Biochemist: The target is a YdhG-like domain-containing protein from the Parcubacteria group, and the binder is a nanobody.

Target sequence: MIKTDIHLDELTEKSELLKRLHEVVLSAHPKIEHRLFPIYIVYSLGEQTVALIYYKGKLVKEGGLYIGLHLNEPPKNKKFVSAADIKYLGITHGAHVKNVGQLTPQALDTIRAIGRI

Starting nanobody: QVQLVESGGGLVRTGGSLRLSCAASGSILKASIVKWYRQAPGLQREWIATIYNPGRIDYASSVEGRFTGSRENEETVYLYLNNLEPEDTAVYYCEVFSLDTGRDYWGQGTQVTVSS

This is the structural model for those sequences.
Amino acid sequence: MIKTDIHLDELTEKSELLKRLHEVVLSAHPKIEHRLFPIYIVYSLGEQTVALIYYKGKLVKEGGLYIGLHLNEPPKNKKFVSAADIKYLGITHGAHVKNVGQLTPQALDTIRAIGRI
Amino acid sequence: QVQLVESGGGLVRTGGSLRLSCAASGSILKASIVKWYRQAPGLQREWIATIYNPGRIDYASSVEGRFTGSRENEETVYLYLNNLEPEDTAVYYCEVFSLDTGRDYWGQGTQVTVSS
């Protein structure tokens, strides 16, 4: 049998980091919706893209994940830098995340800020 | 030291109901992601539900419609188990990921036994 679709459950079962990061994004606001694409997950509040997670492709070729955020103010956590180079409408800042230990309280606060619109 | 305690298990007949509690000292439940798991003897731990902060709840298909999660205050999260069947017999655990500390906490589990 051939599986032709990518399922989020399969991705999160194989990657504890992706599973945790996905859960943290969803915890920023109860109305956040998500859609899975071949190399990233897009998160939205209504029509506004508020986050994305690259789990595959060139941006994460060295391993780990890249999380992009829609932030209305510059983040205080300096690991989140300008995301202008990824050229994704609505995404202002981002960071590479290699392991769950990098989800410090300050990083978690930064990610959760996407829910403060 | 933070303490996380499951309670509310017990022996019930098929078709019965129980309410499980996941309670914590300190404030770890205030901003948290709470997951319920169960483990029957000789089997792997099975994910049942994720109670997000705030409000969102996801369920495993095996329990959807019968089990309901609830976050009723800052100190306790509940799992309501309805229409129980013998296959639901297991030790039930909660896991708390604190969004304030970035750490995971586990409880000791509470036994649920469903008789014919």

Where do they meet?

Structural biologist: Mainly along a target helix carrying Arg20, Glu23, Leu26 and Ser27, plus the following loop and a helical patch around Leu108 and Arg112. All structures and binding outcomes here are computed, with no experiment behind them. Numbering is sequential along each chain and follows no antibody scheme. Each candidate makes one change to the best design so far, the template.

Biochemist: What does changing the binder's Leu99 to Ile, in CDR3, do?

Structural biologist: Computed binding stays about level, so the template keeps leucine. Leucine rests against target Val24 and Arg112, isoleucine against Leu108 and Arg112, apparently an even trade of hydrophobic contacts.

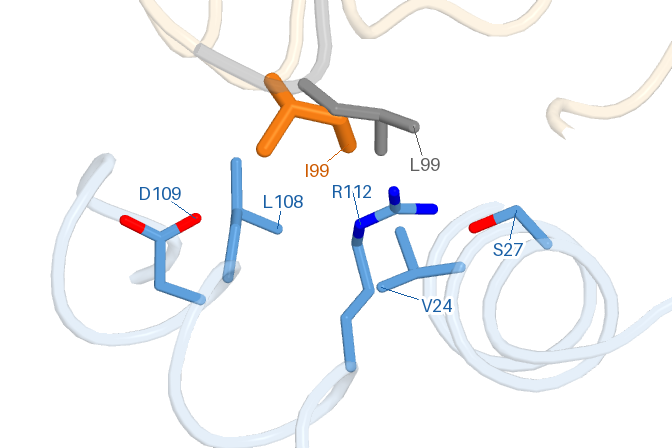
Leu99 to Ile, with the old side chain gray, the new one orange, and target residues including Val24, Leu108 and Arg112 blue. Here and below, any dashes link polar atoms that lie close in one sampled model; a bond that most other predictions lack is treated as absent in the text.

Biochemist: And Ile33 to Phe, in CDR1?

Structural biologist: It is predicted to bind more weakly, so isoleucine stays. Both residues touch target Glu23, Val24 and Ser27, and the ring also reaches Arg20. The contacts alone don't explain the decline.

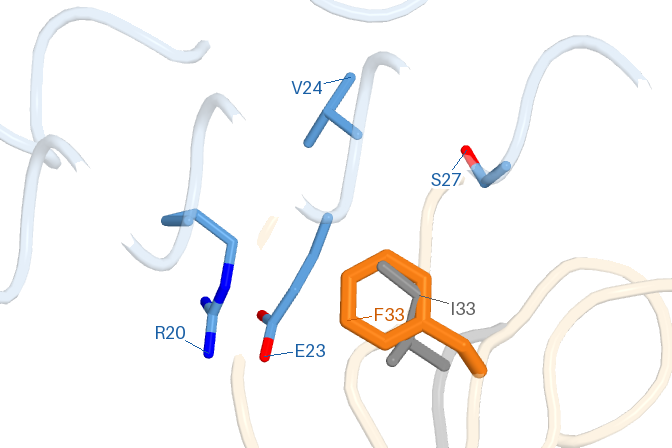
Ile33 to Phe, with target Arg20, Glu23, Val24 and Ser27.

Biochemist: How about Gly102 to Ser, in CDR3?

Structural biologist: This candidate outperforms in silico and becomes the template. Glycine only grazes target Leu103 and Leu108, whereas serine hydrogen-bonds to the Leu103 backbone, plausibly anchoring the binder's loop. Binder Tyr52 and Arg56 also gain contacts with target Ser27 and Pro30, respectively.

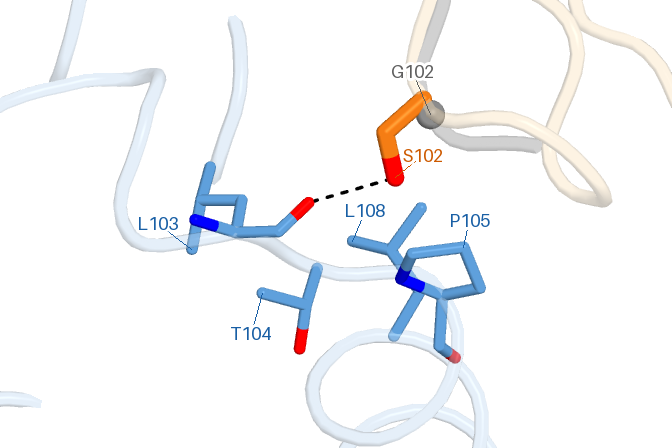
Gly102 to Ser, with target Leu103, Thr104, Pro105 and Leu108.

Biochemist: What comes of Phe97 to Asn, in the same loop?

Structural biologist: Computed binding drops sharply. Phenylalanine lies against target Arg20 and Leu108, while the asparagine candidate cannot be placed reliably. A small polar amide probably cannot replace that broad packing surface.

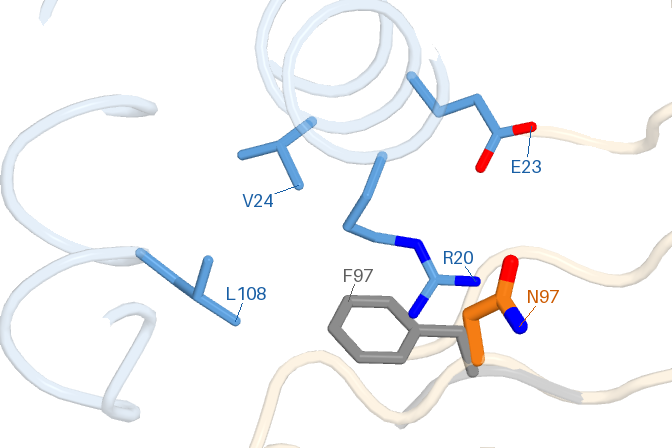
Phe97 to Asn, overlaid on the template's pose, with target Arg20, Val24 and Leu108.

Biochemist: And Lys35 to His, in CDR1?

Structural biologist: That is predicted to impair binding severely, leaving no trustworthy pose. Lysine forms a salt bridge with target Glu23, despite the like charge of Arg20 nearby. Histidine, shorter and mostly neutral, is unlikely to sustain that bridge.

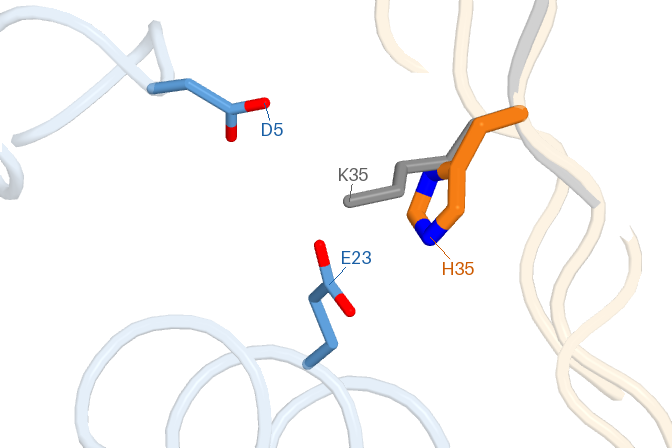
Lys35 to His, overlaid on the template's pose, with target Asp5 and Glu23.

Biochemist: What about Ser102 to Phe?

Structural biologist: It underperforms badly in silico, and its placement is uncertain. Phenylalanine lacks a hydroxyl to offer the target's Leu103 backbone and may be too bulky here. Serine stays.

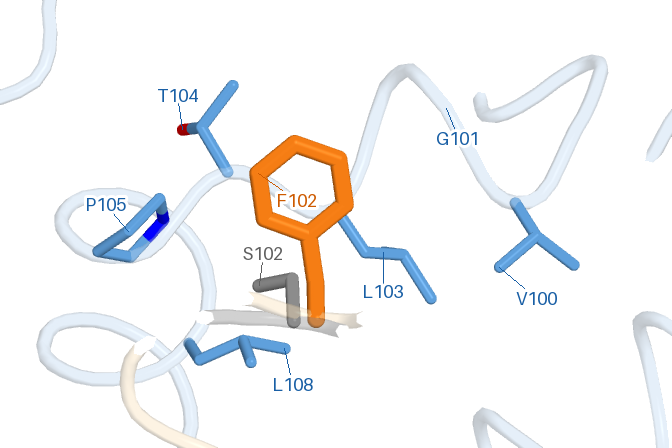
Ser102 to Phe, with target Leu103, Thr104, Pro105 and Leu108.

Biochemist: In CDR2, how does Pro54 to Asn fare?

Structural biologist: It is predicted to bind more tightly and is carried forward. Proline only brushes target Ser27 and Pro30. Asparagine settles against both and hydrogen-bonds to the backbone of Leu26 and Ser27. Carbonyls near a helix's end are often free to accept hydrogen bonds, which probably suits the amide.

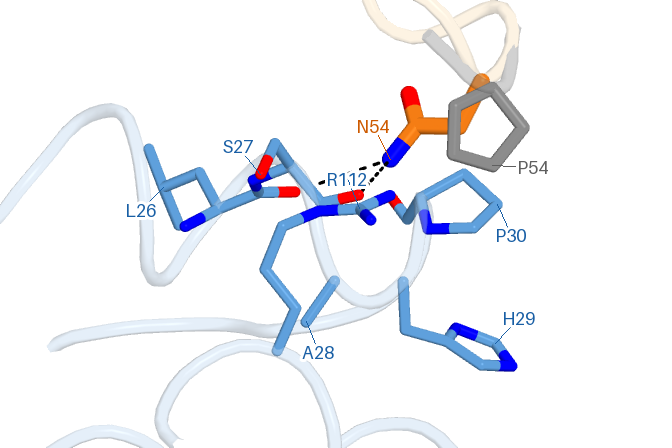
Pro54 to Asn, with target Leu26, Ser27 and Pro30.

Biochemist: What about Lys35 to Arg?

Structural biologist: Computed binding goes up, making this the template. Arginine keeps the salt bridge to target Glu23, adds one to Glu16 and leans on Lys19, though Arg20 is close. Its long reach and broad guanidinium group seem suited to spanning both acids. Binder Trp47, in the framework, also meets target Lys19, and binder Thr50 gains a hydrogen bond to target Glu23.

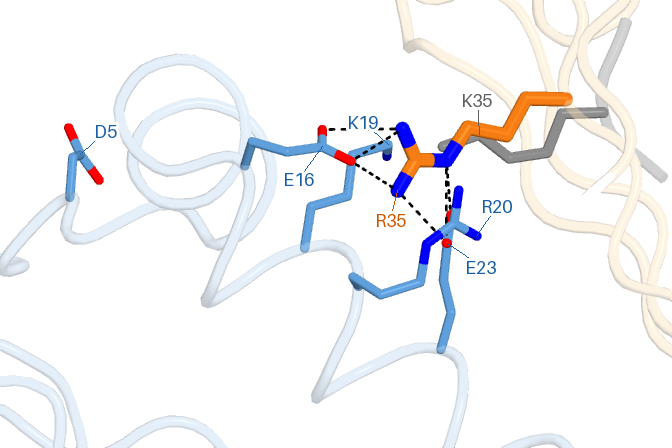
Lys35 to Arg, with target Glu16, Lys19, Arg20 and Glu23.

Biochemist: And Glu95 to Ser, in CDR3?

Structural biologist: This candidate is predicted to bind far more weakly. Glutamate forms a salt bridge with target Arg20 while sitting near the like-charged Glu16. Serine finds no consistent partner and the binder shifts, suggesting that the bridge outweighs any repulsion.

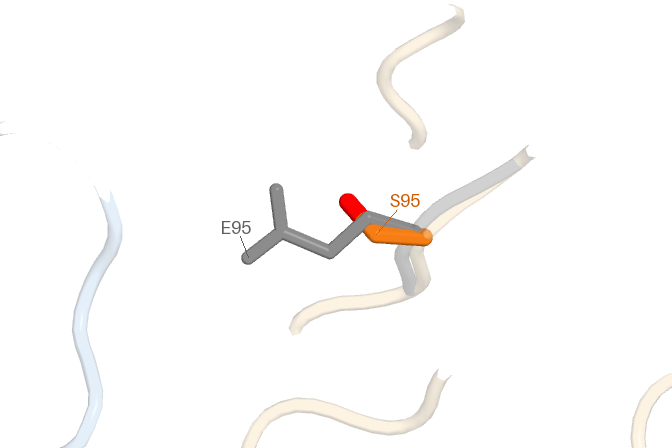
Glu95 to Ser, with the template overlaid on the candidate's pose.

Biochemist: What does Asp104 to Tyr do in that loop?

Structural biologist: Computed binding falls steeply, and no dependable pose emerges. Aspartate supplies another salt bridge to target Arg20, and a large neutral ring is apparently no substitute for that charge.

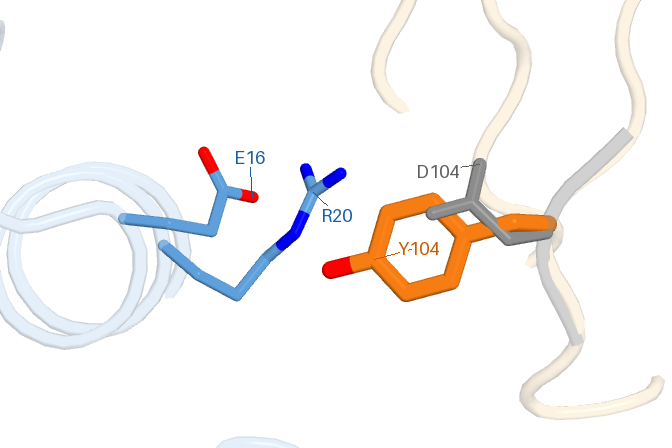
Asp104 to Tyr, overlaid on the template's pose, with target Glu16 and Arg20.

Biochemist: How about Ser102 to Met?

Structural biologist: It underperforms by a wide margin in silico. Serine touches target Pro105 and hydrogen-bonds to the Leu103 backbone. Methionine spreads across Leu103, Thr104, Pro105 and Leu108 but loses that bond. Together with glycine and phenylalanine, this suggests that a small hydrogen-bonding residue matters more here than extra packing.

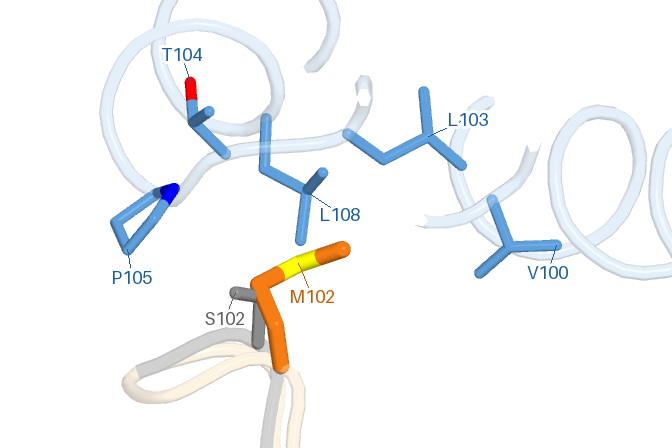
Ser102 to Met, with target Leu103, Thr104, Pro105 and Leu108.

Biochemist: And Tyr52 to Ser, in CDR2?

Structural biologist: The change is predicted to impair binding greatly. Tyrosine covers Glu23, Leu26 and Ser27 on the target helix, while the serine candidate has no well-defined placement. Serine retains a hydroxyl but is probably too short to cover that surface.

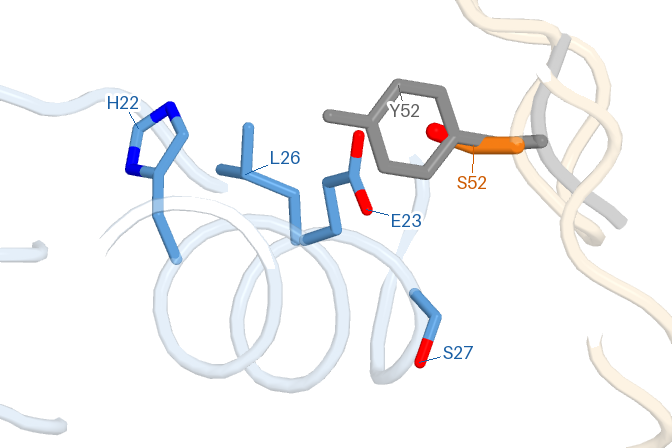
Tyr52 to Ser, overlaid on the template's pose, with target Glu23, Leu26 and Ser27.

Biochemist: What about Arg56 to Leu, also in CDR2?

Structural biologist: Much weaker binding is predicted, with the pose left in doubt. Arginine lies along target Leu26 and hydrogen-bonds to the Ile32 backbone. Leucine might supply the packing, but its side chain cannot make that bond.

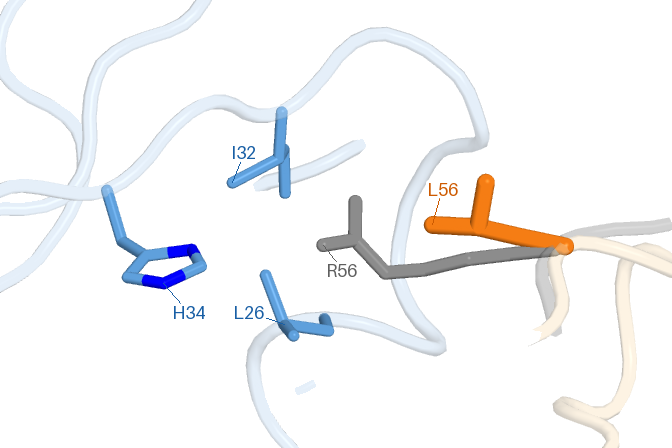
Arg56 to Leu, with target Leu26, Ile32 and His34.

Biochemist: How does Asp100 to Phe, in CDR3, turn out?

Structural biologist: It underperforms heavily in silico and yields no reliable complex. Aspartate scarcely reaches target Pro105, so direct contacts don't account for this. An effect on loop shape is one possibility.

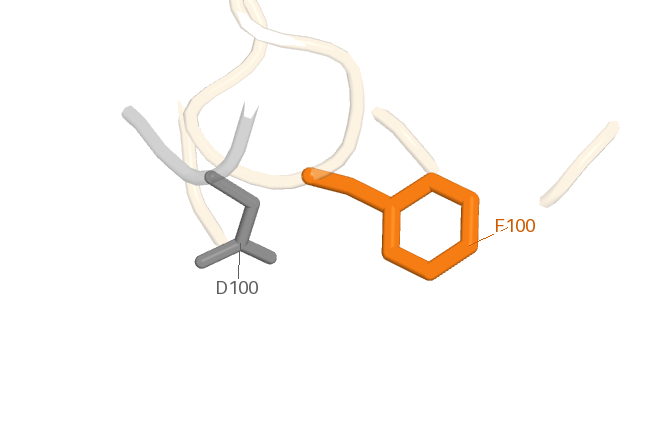
Asp100 to Phe, overlaid on the template's pose.

Biochemist: And Tyr52 to Gln?

Structural biologist: Computed binding goes far down, with no convincing pose. Glutamine is longer than serine, yet neither replaces tyrosine against target Glu23, Leu26 and Ser27. The flat aromatic ring is probably what matters.

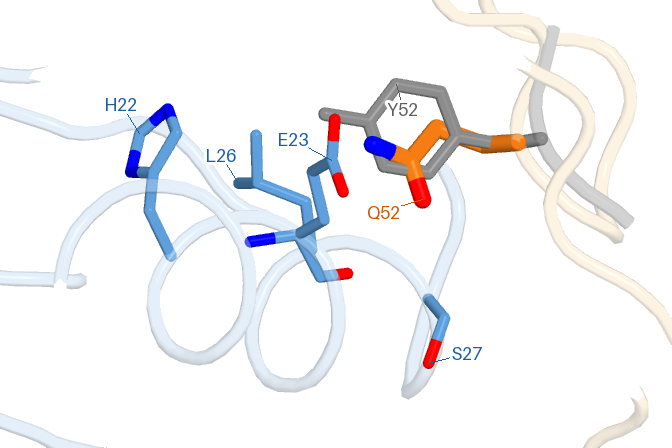
Tyr52 to Gln, overlaid on the template's pose, with target Glu23, Leu26 and Ser27.

Biochemist: What happens with Glu95 to Arg?

Structural biologist: It is predicted to bind much more weakly, and its position on the target is unresolved. Reversing the charge would replace the salt bridge to target Arg20 with repulsion. As with serine, losing the acid is the likely problem.

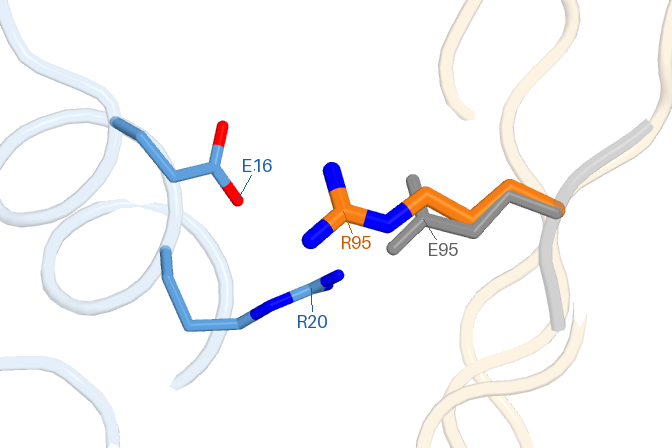
Glu95 to Arg, overlaid on the template's pose, with target Glu16 and Arg20.

Biochemist: And Asn54 to Pro?

Structural biologist: That is predicted to impair binding strongly. The hydrogen bonds to the target backbone at Leu26 and Ser27 disappear, proline holds no lasting contact, and the binder moves. Binder Arg35 and Trp47 lose target Lys19, and binder Thr50 loses its hydrogen bond to target Glu23. Since earlier templates hold their pose with Pro54 and Lys35, the arrangement around Arg35 may depend on Asn54.

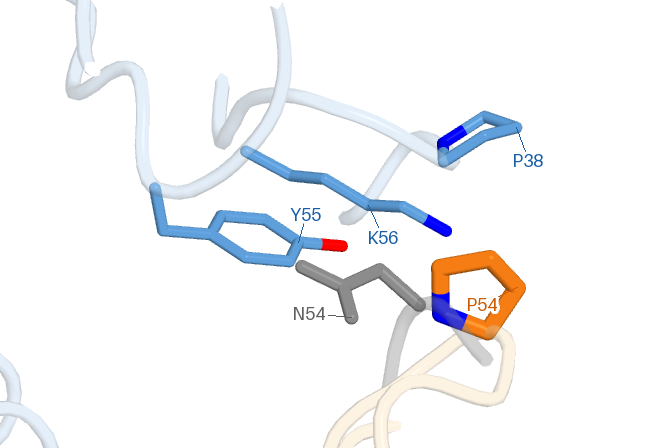
Asn54 to Pro, with the template overlaid on the candidate's pose beside target Pro38, Tyr55 and Lys56.

Biochemist: Which design comes out best overall?

Structural biologist: The one carrying Gly102 to Ser, Pro54 to Asn and Lys35 to Arg. It is predicted to bind far more tightly than the starting nanobody, with a confidently modelled interface.

Its sequence: QVQLVESGGGLVRTGGSLRLSCAASGSILKASIVRWYRQAPGLQREWIATIYNNGRIDYASSVEGRFTGSRENEETVYLYLNNLEPEDTAVYYCEVFSLDTSRDYWGQGTQVTVSS

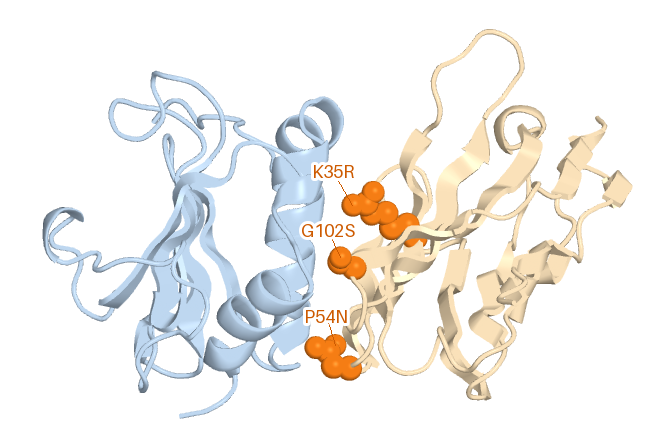
The whole final complex, with the target pale blue, the binder pale orange and side chains that differ from the start as orange spheres.

Biochemist: So what does this target want from a binder?

Structural biologist: The predictions favor matching the charges along its helix: arginine at binder position 35 for target Glu16 and Glu23, and acids at 95 and 104 for target Arg20. They favor aromatic rings at 52, over target Glu23, Leu26 and Ser27, and at 97, against target Arg20 and Leu108. They also reward hydrogen bonds to the target's backbone, from binder Asn54, Arg56 and Ser102.

They disfavor removing or reversing those charges, swapping the rings for smaller polar groups, and giving up the backbone bonds. Bulky hydrophobic replacements at binder positions 33, 100 and 102 also lower computed binding, even where they touch more of the target.